# Recognizing the sheet and loops of a horseshoe crab aggregation factor

A histidine stands on a β-strand of the hemagglutinin/amebocyte aggregation factor of *Limulus polyphemus*, offering a ring that can both hydrogen bond and pack against a partner. Here it faces a 91-residue minibinder.

Target sequence: WVNDWDGALNFQCQLKDSIKTISSIHSNHHEDRRWNFGCERTLRDPSCYFTNYVNDWDKLLHFTCKSGEAIAGFNSYHDNRREDRRWKIYCCKDKNKCTDYRTCAWTGYVNSWDGDLHYTVPKDYVLTGVISEHDNHREDRRWKFQHCRLKNC

Starting binder: MKLLNIEYYDNGGATFLLLMEHDGEKYRVFADVMAEEEGEEELVARVQVVEYEETDELDKDLLADEEFKEEVKKILYKDYEEQMKKKKEKQ

Folding the sequences together gives this model.
């Protein structure tokens, strides 16, 4: 796991990698999640950056990297009063690889409230977007992911 | 087709969550307004997720419906302009 309960999360894939797997567990006691990420070599000559925070406390997170970019990491911190997290996204644009926008698809919810989250990016695809809704009663988030097929450009 | 509610979020881009009624069913619609290419100034509305409000099931057929998407895009552009006006008036 890349973060402790209530702890800051800062994860970046190695250069030329992008996110392949996402795993998370929830604790009712901590009202938080621990996260783990796997990476896959997908890029050749990337230029990468972190966004600013892409959600407010308790509000919808809905973010996609710019056209042609893949997600290769995350940064997040927890606030105990809000029992929620704000997120930054690590986007990478490659000079020789790009996304085929016609193949982009969103998942449905990949986790139940308070449930374990396990998601694998399909073969030949890269992660490009995230949606997450917060429920104040459950003090948790459900997640959707966007993936797009990678092609040479 | 009827707009029941729309929420706007400005955290690194303009994103929207709509509640809509269409053909007797309620839908949650996730959309954004942003540049398609790095460095472009022109913003484009995109409808990204359409799902049944009651069941959380994706409706991929309605998401692919060009008439539905064009109506949602009109709503998005209108609301985006109103949000930008509100920001200027507060400055």
């Amino acid at each position: 796991w890349v973060n402790d309960w209530d702890g800051a999360l800062n994860f970046q894939c190695q250069l030329k990698d992008s996110i392949k797997t996402i795993s998370s567990i929830h604790s009712n006691h901590h009202e938080d999640r621990r996260w783990n990420f796997g990476c896959e070599r997908t890029l050749r000559d990337p230029s990468c950056y972190f966004t600013n925070y892409v959600n407010d406390w308790d509000k919808l997170l809905h973010f996609t990297c710019k056209s042609g970019e893949a997600i290769a990491g995350f940064n997040s911190y927890h606030d105990n009063r809000r029992e929620d997290r704000r997120w930054k996204i690590y986007c990478c644009k490659d000079k020789n690889k790009c996304t085929d926008y016609r193949t982009c698809a969103w998942t449905g919810y990949v986790n139940s409230w308070d449930g374990d989250l396990h998601y694998t990016v399909p073969k030949d695809y890269v992660l490009t977007g995230v949606i997450s809704e917060h429920d104040n009663h459950r003090e948790d988030r459900r997640w959707k992911f966007q993936h797009c097929r990678l092609k040479n450009c | 087709m009827k707009l029941l509610n729309i929420e706007y979020y400005d955290n690194g881009g303009a994103t929207f969550l709509l509640l809509m009624e269409h053909d007797g069913e309620k839908y949650r619609v996730f959309a954004d307004v942003m540049a398609e290419e790095e460095g472009e100034e022109e913003l484009v509305a995109r409808v990204q997720v359409v799902e049944y409000e009651e069941t959380d099931e994706l409706d991929k057929d309605l998401l692919a419906d060009e008439e539905f998407k064009e109506e949602v895009k009109k709503i998005l552009y209108k609301d985006y302009e109103e949000q930008m006006k509100k920001k200027k008036e507060k400055q």

This histidine, His62, meets the binder's Thr15 and Gln48. The target also presents nonpolar Leu60 and Ile131, aromatic Trp106 and Tyr109, and charged Glu133, Arg142 and Lys144.

Each candidate carries script-chosen mutations of the working design, the best binder so far. All structures and changes in binding are computed predictions, not measurements.

## The strands facing His62 and Leu60

Candidate 1 combines T15F, Q48F and L58P, and is predicted to be a worse binder. The original residues touch the target's His62, Trp106 and Gly108, with binder Gln48 hydrogen bonding to the histidine. The mutant cannot be placed reliably. Two bulky rings, a forfeited hydrogen bond and a proline constraining a loop are all possible causes.

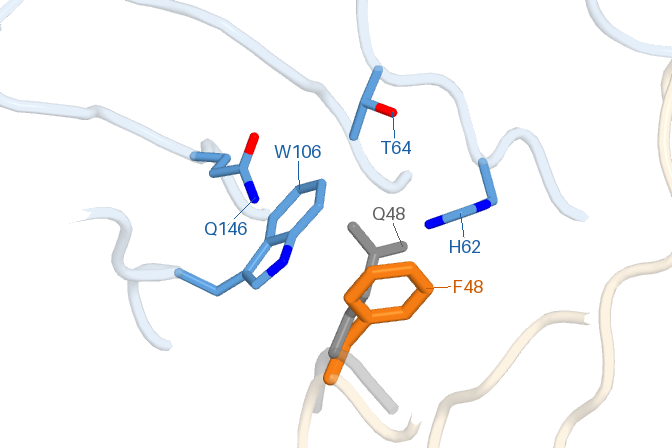
Q48F beside target His62 and Trp106, with the old side chain in gray, the new one in orange and target residues in blue. Each close-up shows one of several predicted models, with close polar atoms joined by dashes; the text counts only contacts that most of the models share.

Candidate 2 carries Y9W, A31Y and R46Q, and predicted affinity falls. On the binder's strands, Tyr9 originally rests against target Lys59 and Leu60, Ala31 grazes target His62, and Arg46 hydrogen bonds to target Thr64. No dependable complex emerges, so the effects of enlarging two side chains and shortening the third cannot be separated.

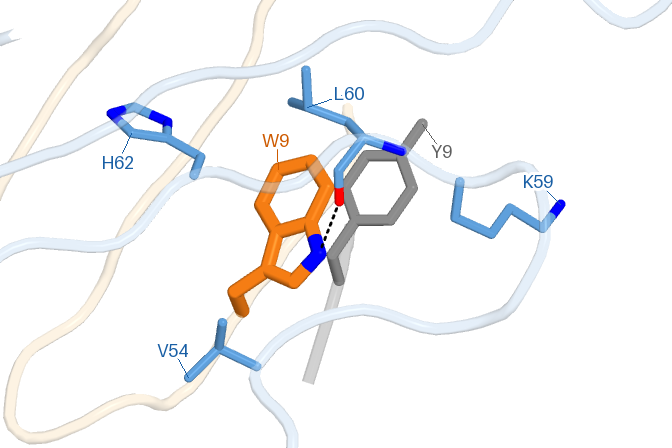
Y9W beside target Lys59 and Leu60.

In this model, candidate 3, with N5D, Q48D and L58N, appears to bind no better or worse. Binder Asp48 keeps the hydrogen bond to target His62 and adds packing against it. Binder Asn58 exchanges contact with target Gly108 for hydrogen bonds to Lys144 and the Thr107 backbone, while position 5 has no lasting partner. Gains may cancel losses, which include the bond to target Thr64. The starting design stays.

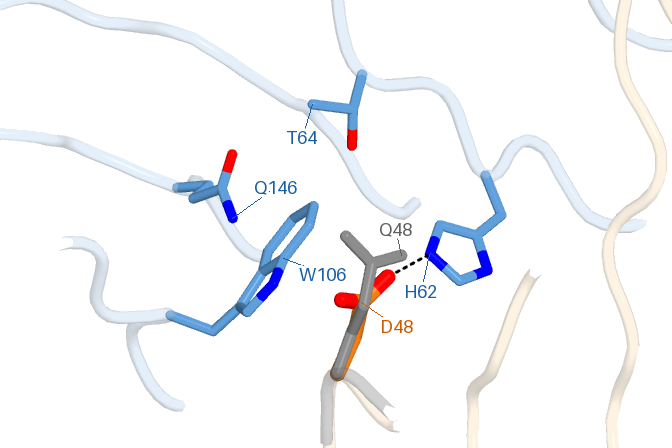
Q48D beside target His62, Thr64 and Trp106.

Candidate 4 brings L17F, F30M and E37Y, and the prediction is a probably weaker binder. Phe30, on binder strand 3, normally lies against the target's Leu60, Ile131, Glu133 and Lys144, whereas the other two residues only brush the surface. Replacing that ring with flexible methionine is a plausible cause, though there is no trustworthy structure to confirm it.

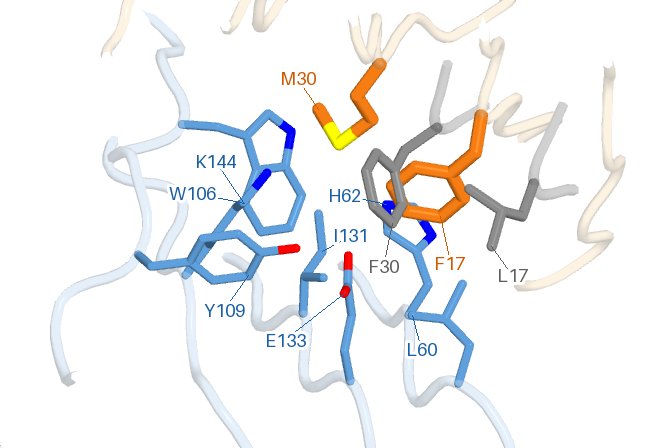
F30M and L17F beside target Leu60, Ile131, Glu133 and Lys144.

Candidate 5, Q48E alone, leaves computed affinity level. The glutamate on strand 4 still touches target His62 but redirects its hydrogen bonding to target Trp106 and Gln146. The exchange seems an even one, and it is not kept.

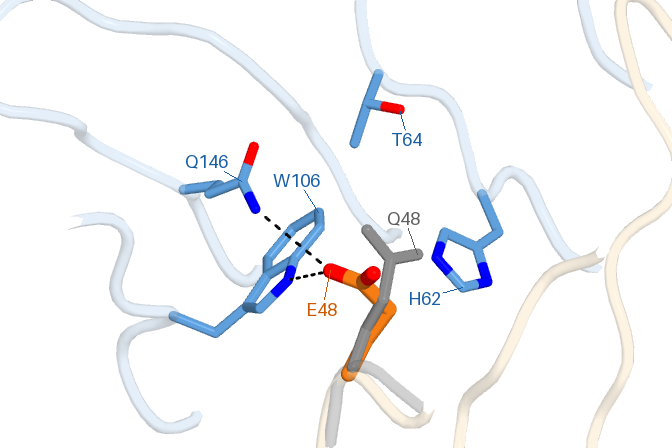
Q48E beside target His62, Trp106 and Gln146.

Candidate 6, A31Y alone, appears to weaken modelled binding. Alanine on strand 3 makes only glancing contact with target His62, and with tyrosine the binder finds no convincing placement. The position may lack room for a ring, and this mutation could by itself account for candidate 2.

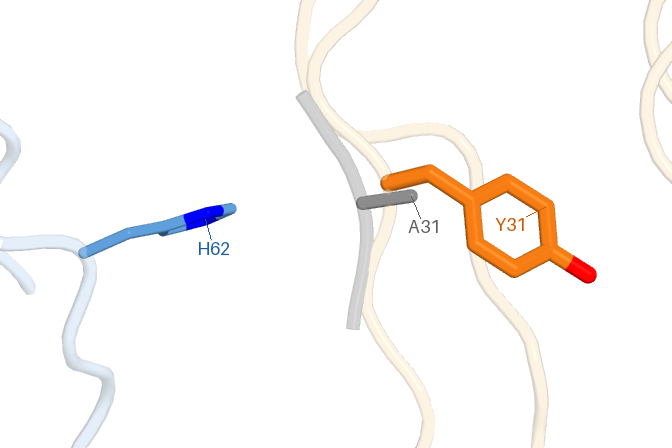
A31Y beside target His62.

## The loops near Arg142 and Val54

Candidate 7, D56E, is predicted to be a better binder. Either acid in this binder loop lies against target Tyr109 and forms a salt bridge with target Arg142. The difference appears at binder Arg28, which leaves the like-charged Arg142, pairs with target Glu133 and hydrogen bonds to Tyr109. The extra methylene may let these charges settle more favorably. D56E enters the working design.

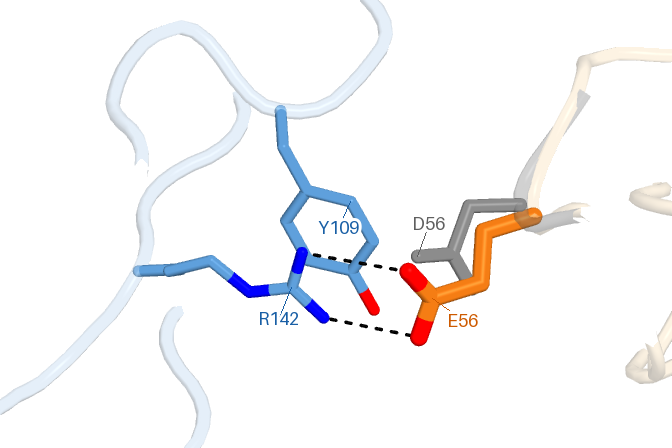
D56E beside target Tyr109 and Arg142.

Candidate 8 pairs E36W with E56W, and expected affinity drops. Beforehand, the backbone of binder Glu36 hydrogen bonds to target Ser67, and binder Glu56 pairs with target Arg142. Tryptophan cannot supply that salt bridge and adds bulk to both loops, but the complex is too uncertain to show which matters.

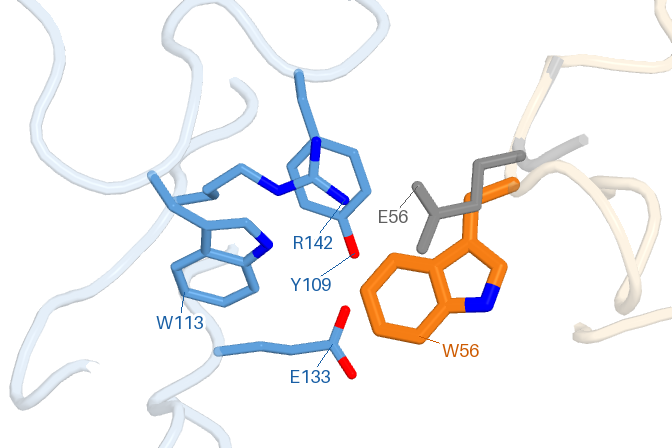
E56W beside target Tyr109, Glu133 and Arg142.

In the model, candidate 9, with N11L and Q48T, appears to bind less well, and its position on the target is unresolved. Binder Asn11 previously touches target Val54. On strand 4, a short, branched threonine may fail to span target His62 and Trp106 as glutamine does, although neither mutation is tested alone.

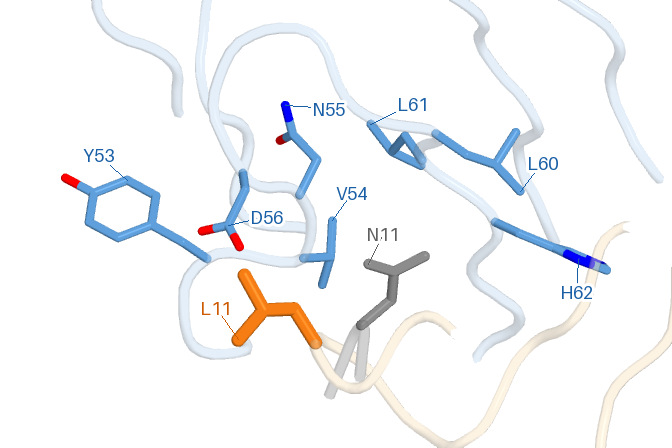
N11L beside target Val54 and Asn55.

Candidate 10, N11F with E56G, is computed to be a probably neutral change. Binder Phe11 extends the contact with target Val54 to Tyr53, Asn55 and Asp56, and binder Glu38 gains a salt bridge to target Lys66. Glycine, meanwhile, gives up target Tyr109 and Arg142. Gains in one region may pay for losses in another, and neither mutation is retained.

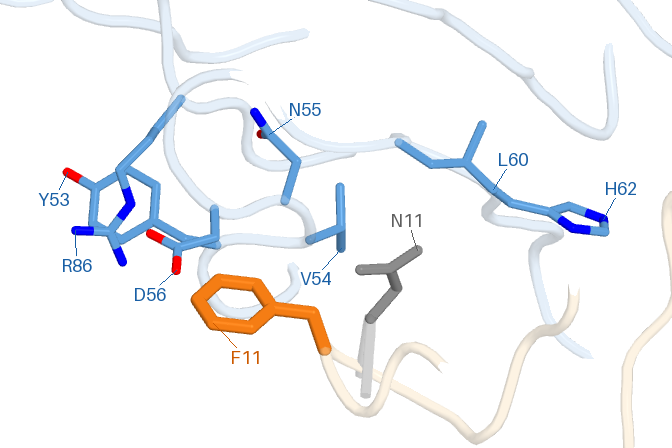
N11F beside target Tyr53, Val54, Asn55 and Asp56.

## The Phe63 patch and neighboring contacts

Candidate 11 introduces G12Q and Q48D, and predicted affinity rises. Where glycine has no stable contact, binder Gln12 reaches from its loop to target Asn52, Val54 and Phe63. Binder Asp48 adds packing against target His62 while preserving the hydrogen bond and the Trp106 contact. Either may contribute, and both join the working design.

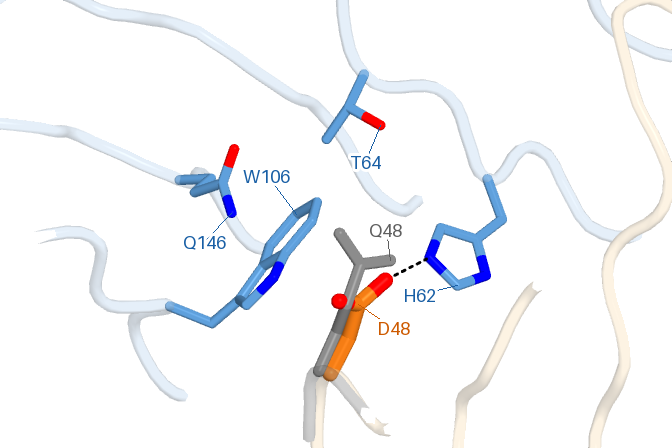
Q48D beside target His62 and Trp106.

Candidate 12, with Q12G, D48F and L58P, appears in the model to bind far worse. It removes the side chain touching target Phe63, forfeits hydrogen bonding to target His62 and puts proline at the position facing target Gly108. No reliable complex results, as in candidate 1, which shares Phe48 and Pro58.

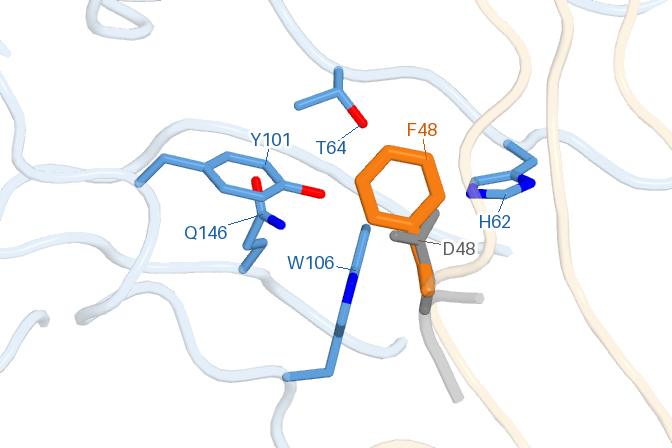
D48F beside target His62, Tyr101 and Trp106.

Candidate 13, Q12Y with E37Q, is predicted to bind about as well as the working design. Binder Tyr12 covers the same patch as glutamine and adds target Thr51, while binder position 37 loses a faint contact with target Ser67. The patch seems to accept an aromatic ring, but the pair brings no net benefit and is set aside.

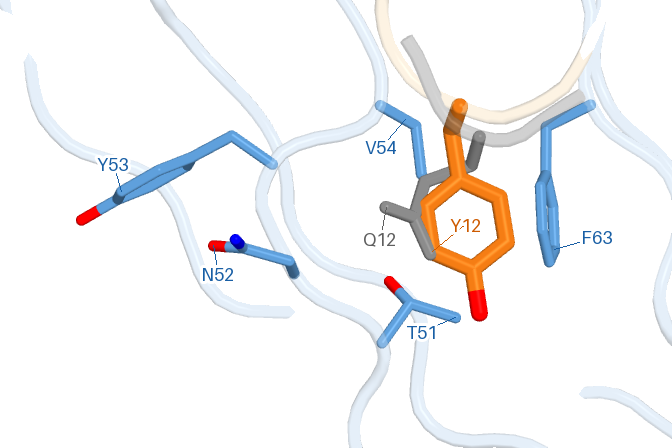
Q12Y beside target Thr51, Asn52, Val54 and Phe63.

Candidate 14 combines Q12E, D61K and Y80N, and computed affinity goes down. Binder Glu12 no longer holds target Asn52, Val54 and Phe63. The two helix positions have no steady target contact before or after. A carboxylate may prefer water to this partly nonpolar patch, although indirect effects from the helices remain possible.

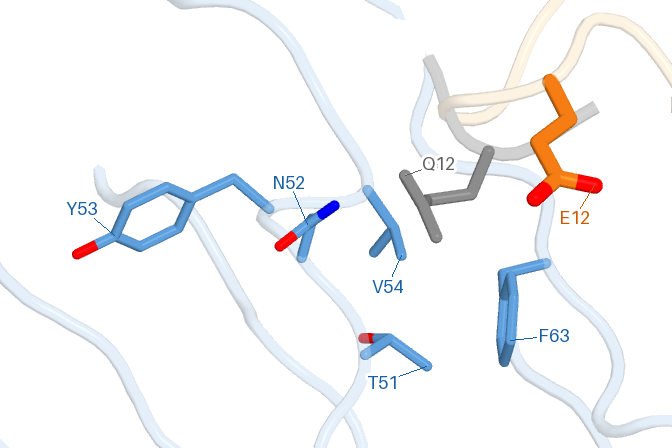
Q12E beside target Asn52, Val54 and Phe63.

## From Tyr109 across the sheet

In this model, candidate 15, the reversion E56D, appears to weaken binding. Aspartate keeps the contacts with target Tyr109 and Arg142, but binder Arg28 loses target Tyr109 and Glu133 and again approaches Arg142. This mirrors candidate 7. Since Arg28 keeps its partners with Gly56 in candidate 10, aspartate may be disturbing an arrangement that glutamate simply permits.

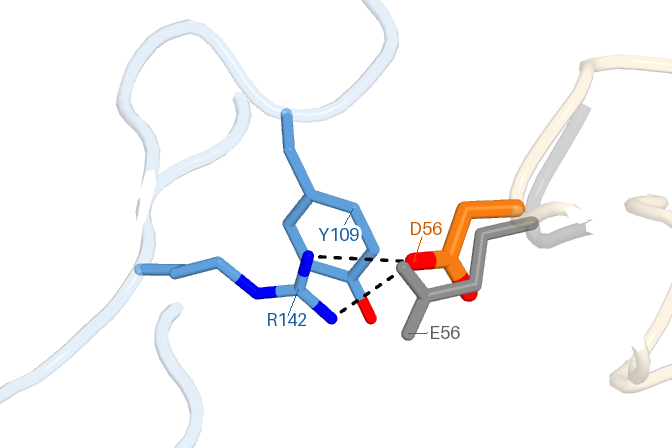
E56D beside target Tyr109 and Arg142.

Candidate 16, with Q12G, E37D and D48Q, is expected to be a poorer binder. Glycine abandons the target's Phe63 patch, binder Gln48 keeps its bond to target His62 but loses the packing, and binder Asp37 has no steady partner. The result supports the value of candidate 11's pair without separating its members.

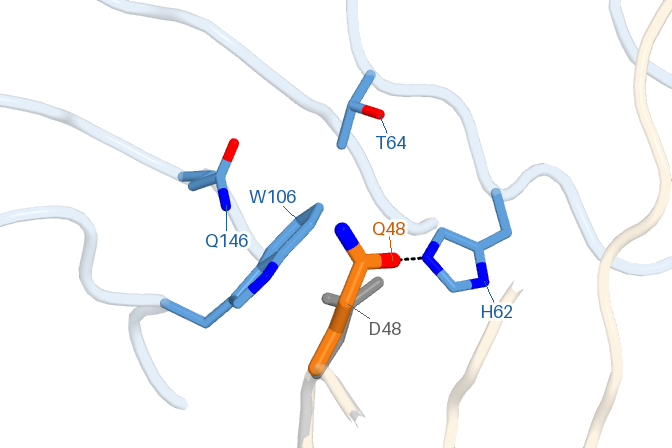
D48Q beside target His62 and Trp106.

Candidate 17 is L58N alone, and predicted affinity declines. The binder loop trades leucine's contact with target Gly108 for a hydrogen bond to target Lys144. Such a bond competes with water and may not repay the lost packing. A similar cost could have masked a benefit in candidate 3.

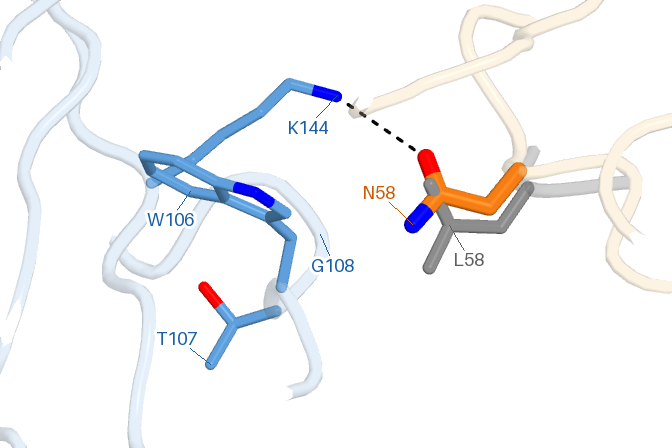
L58N beside target Gly108 and Lys144.

Candidate 18, with D32L, L43V and Y80N, appears to improve modelled binding. On binder strand 3, Asp32 scarcely reaches target His62 and Thr64, whereas leucine settles against the histidine. Binder Phe30 also gains contact with target Lys144. Binder positions 43 and 80 make no lasting target contact, so leucine is the likeliest contributor, though it is not isolated. All three mutations are carried forward.

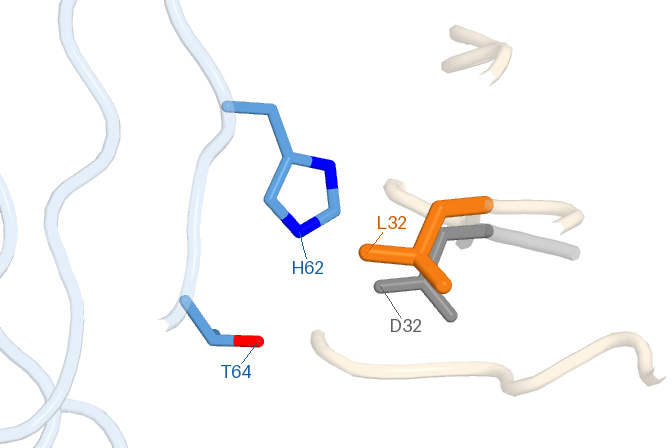
D32L beside target His62 and Thr64.

Candidate 19, F30N, is predicted to be a worse binder. Asparagine still touches target Ile131 and hydrogen bonds to target Lys144, but loses target Leu60 and Glu133. Binder Glu51 also loses its bond to target Tyr109. A small amide seems unable to replace the ring's broad coverage, consistent with the methionine in candidate 4, and Phe30 stays.

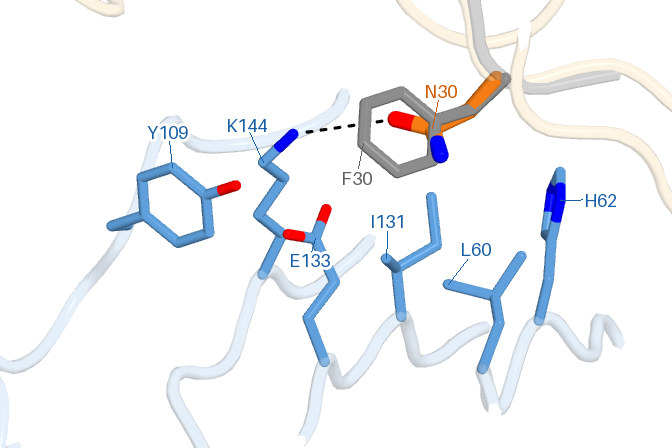
F30N beside target Leu60, Ile131, Glu133 and Lys144.

## The whole interface

The best design is candidate 18, which differs from the start by G12Q, D32L, L43V, Q48D, D56E and Y80N. Its predicted binding is far better than the starting design's, and its interface is modelled with moderate confidence.

Final binder: MKLLNIEYYDNQGATFLLLMEHDGEKYRVFALVMAEEEGEEEVVARVDVVEYEETEELDKDLLADEEFKEEVKKILYKDNEEQMKKKKEKQ

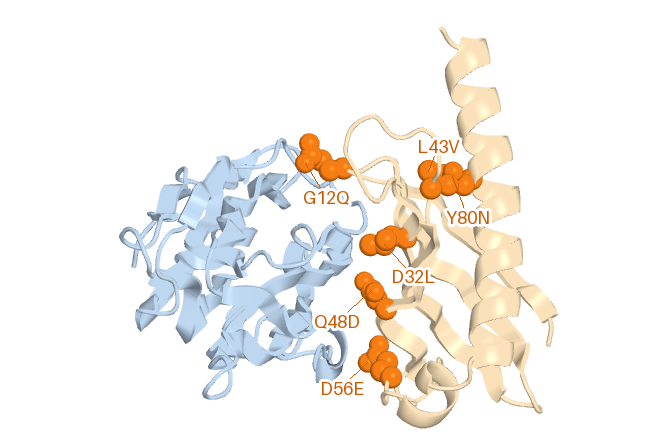
The final complex, with the target in pale blue, the binder in pale orange and side chains that differ from the start as orange spheres.

The predictions favor a binder sheet that combines broad packing with well-placed polar groups. Binder position 30 suits phenylalanine, spread across target Leu60, Ile131, Glu133 and Lys144. Target His62 is best served by a hydrogen-bonding aspartate at binder position 48, which also touches target Trp106, together with packing from binder Thr15 and Leu32.

In the binder's loops, the predictions favor an uncharged glutamine or tyrosine at 12 for the target's Phe63 patch, leucine at 58 against target Gly108, and glutamate at 56 opposite target Arg142. Binder Arg28 and Glu51, never themselves mutated, complete the charge pairing with target Glu133 and Lys144.

The clearest things to avoid in the binder, each predicted to weaken binding on its own, are asparagine at 30 or 58, tyrosine at 31 and aspartate at 56. Phenylalanine or threonine at 48, glutamate at 12, tryptophan at 56 and proline at 58 also look unfavorable, though only on the evidence of combined mutations.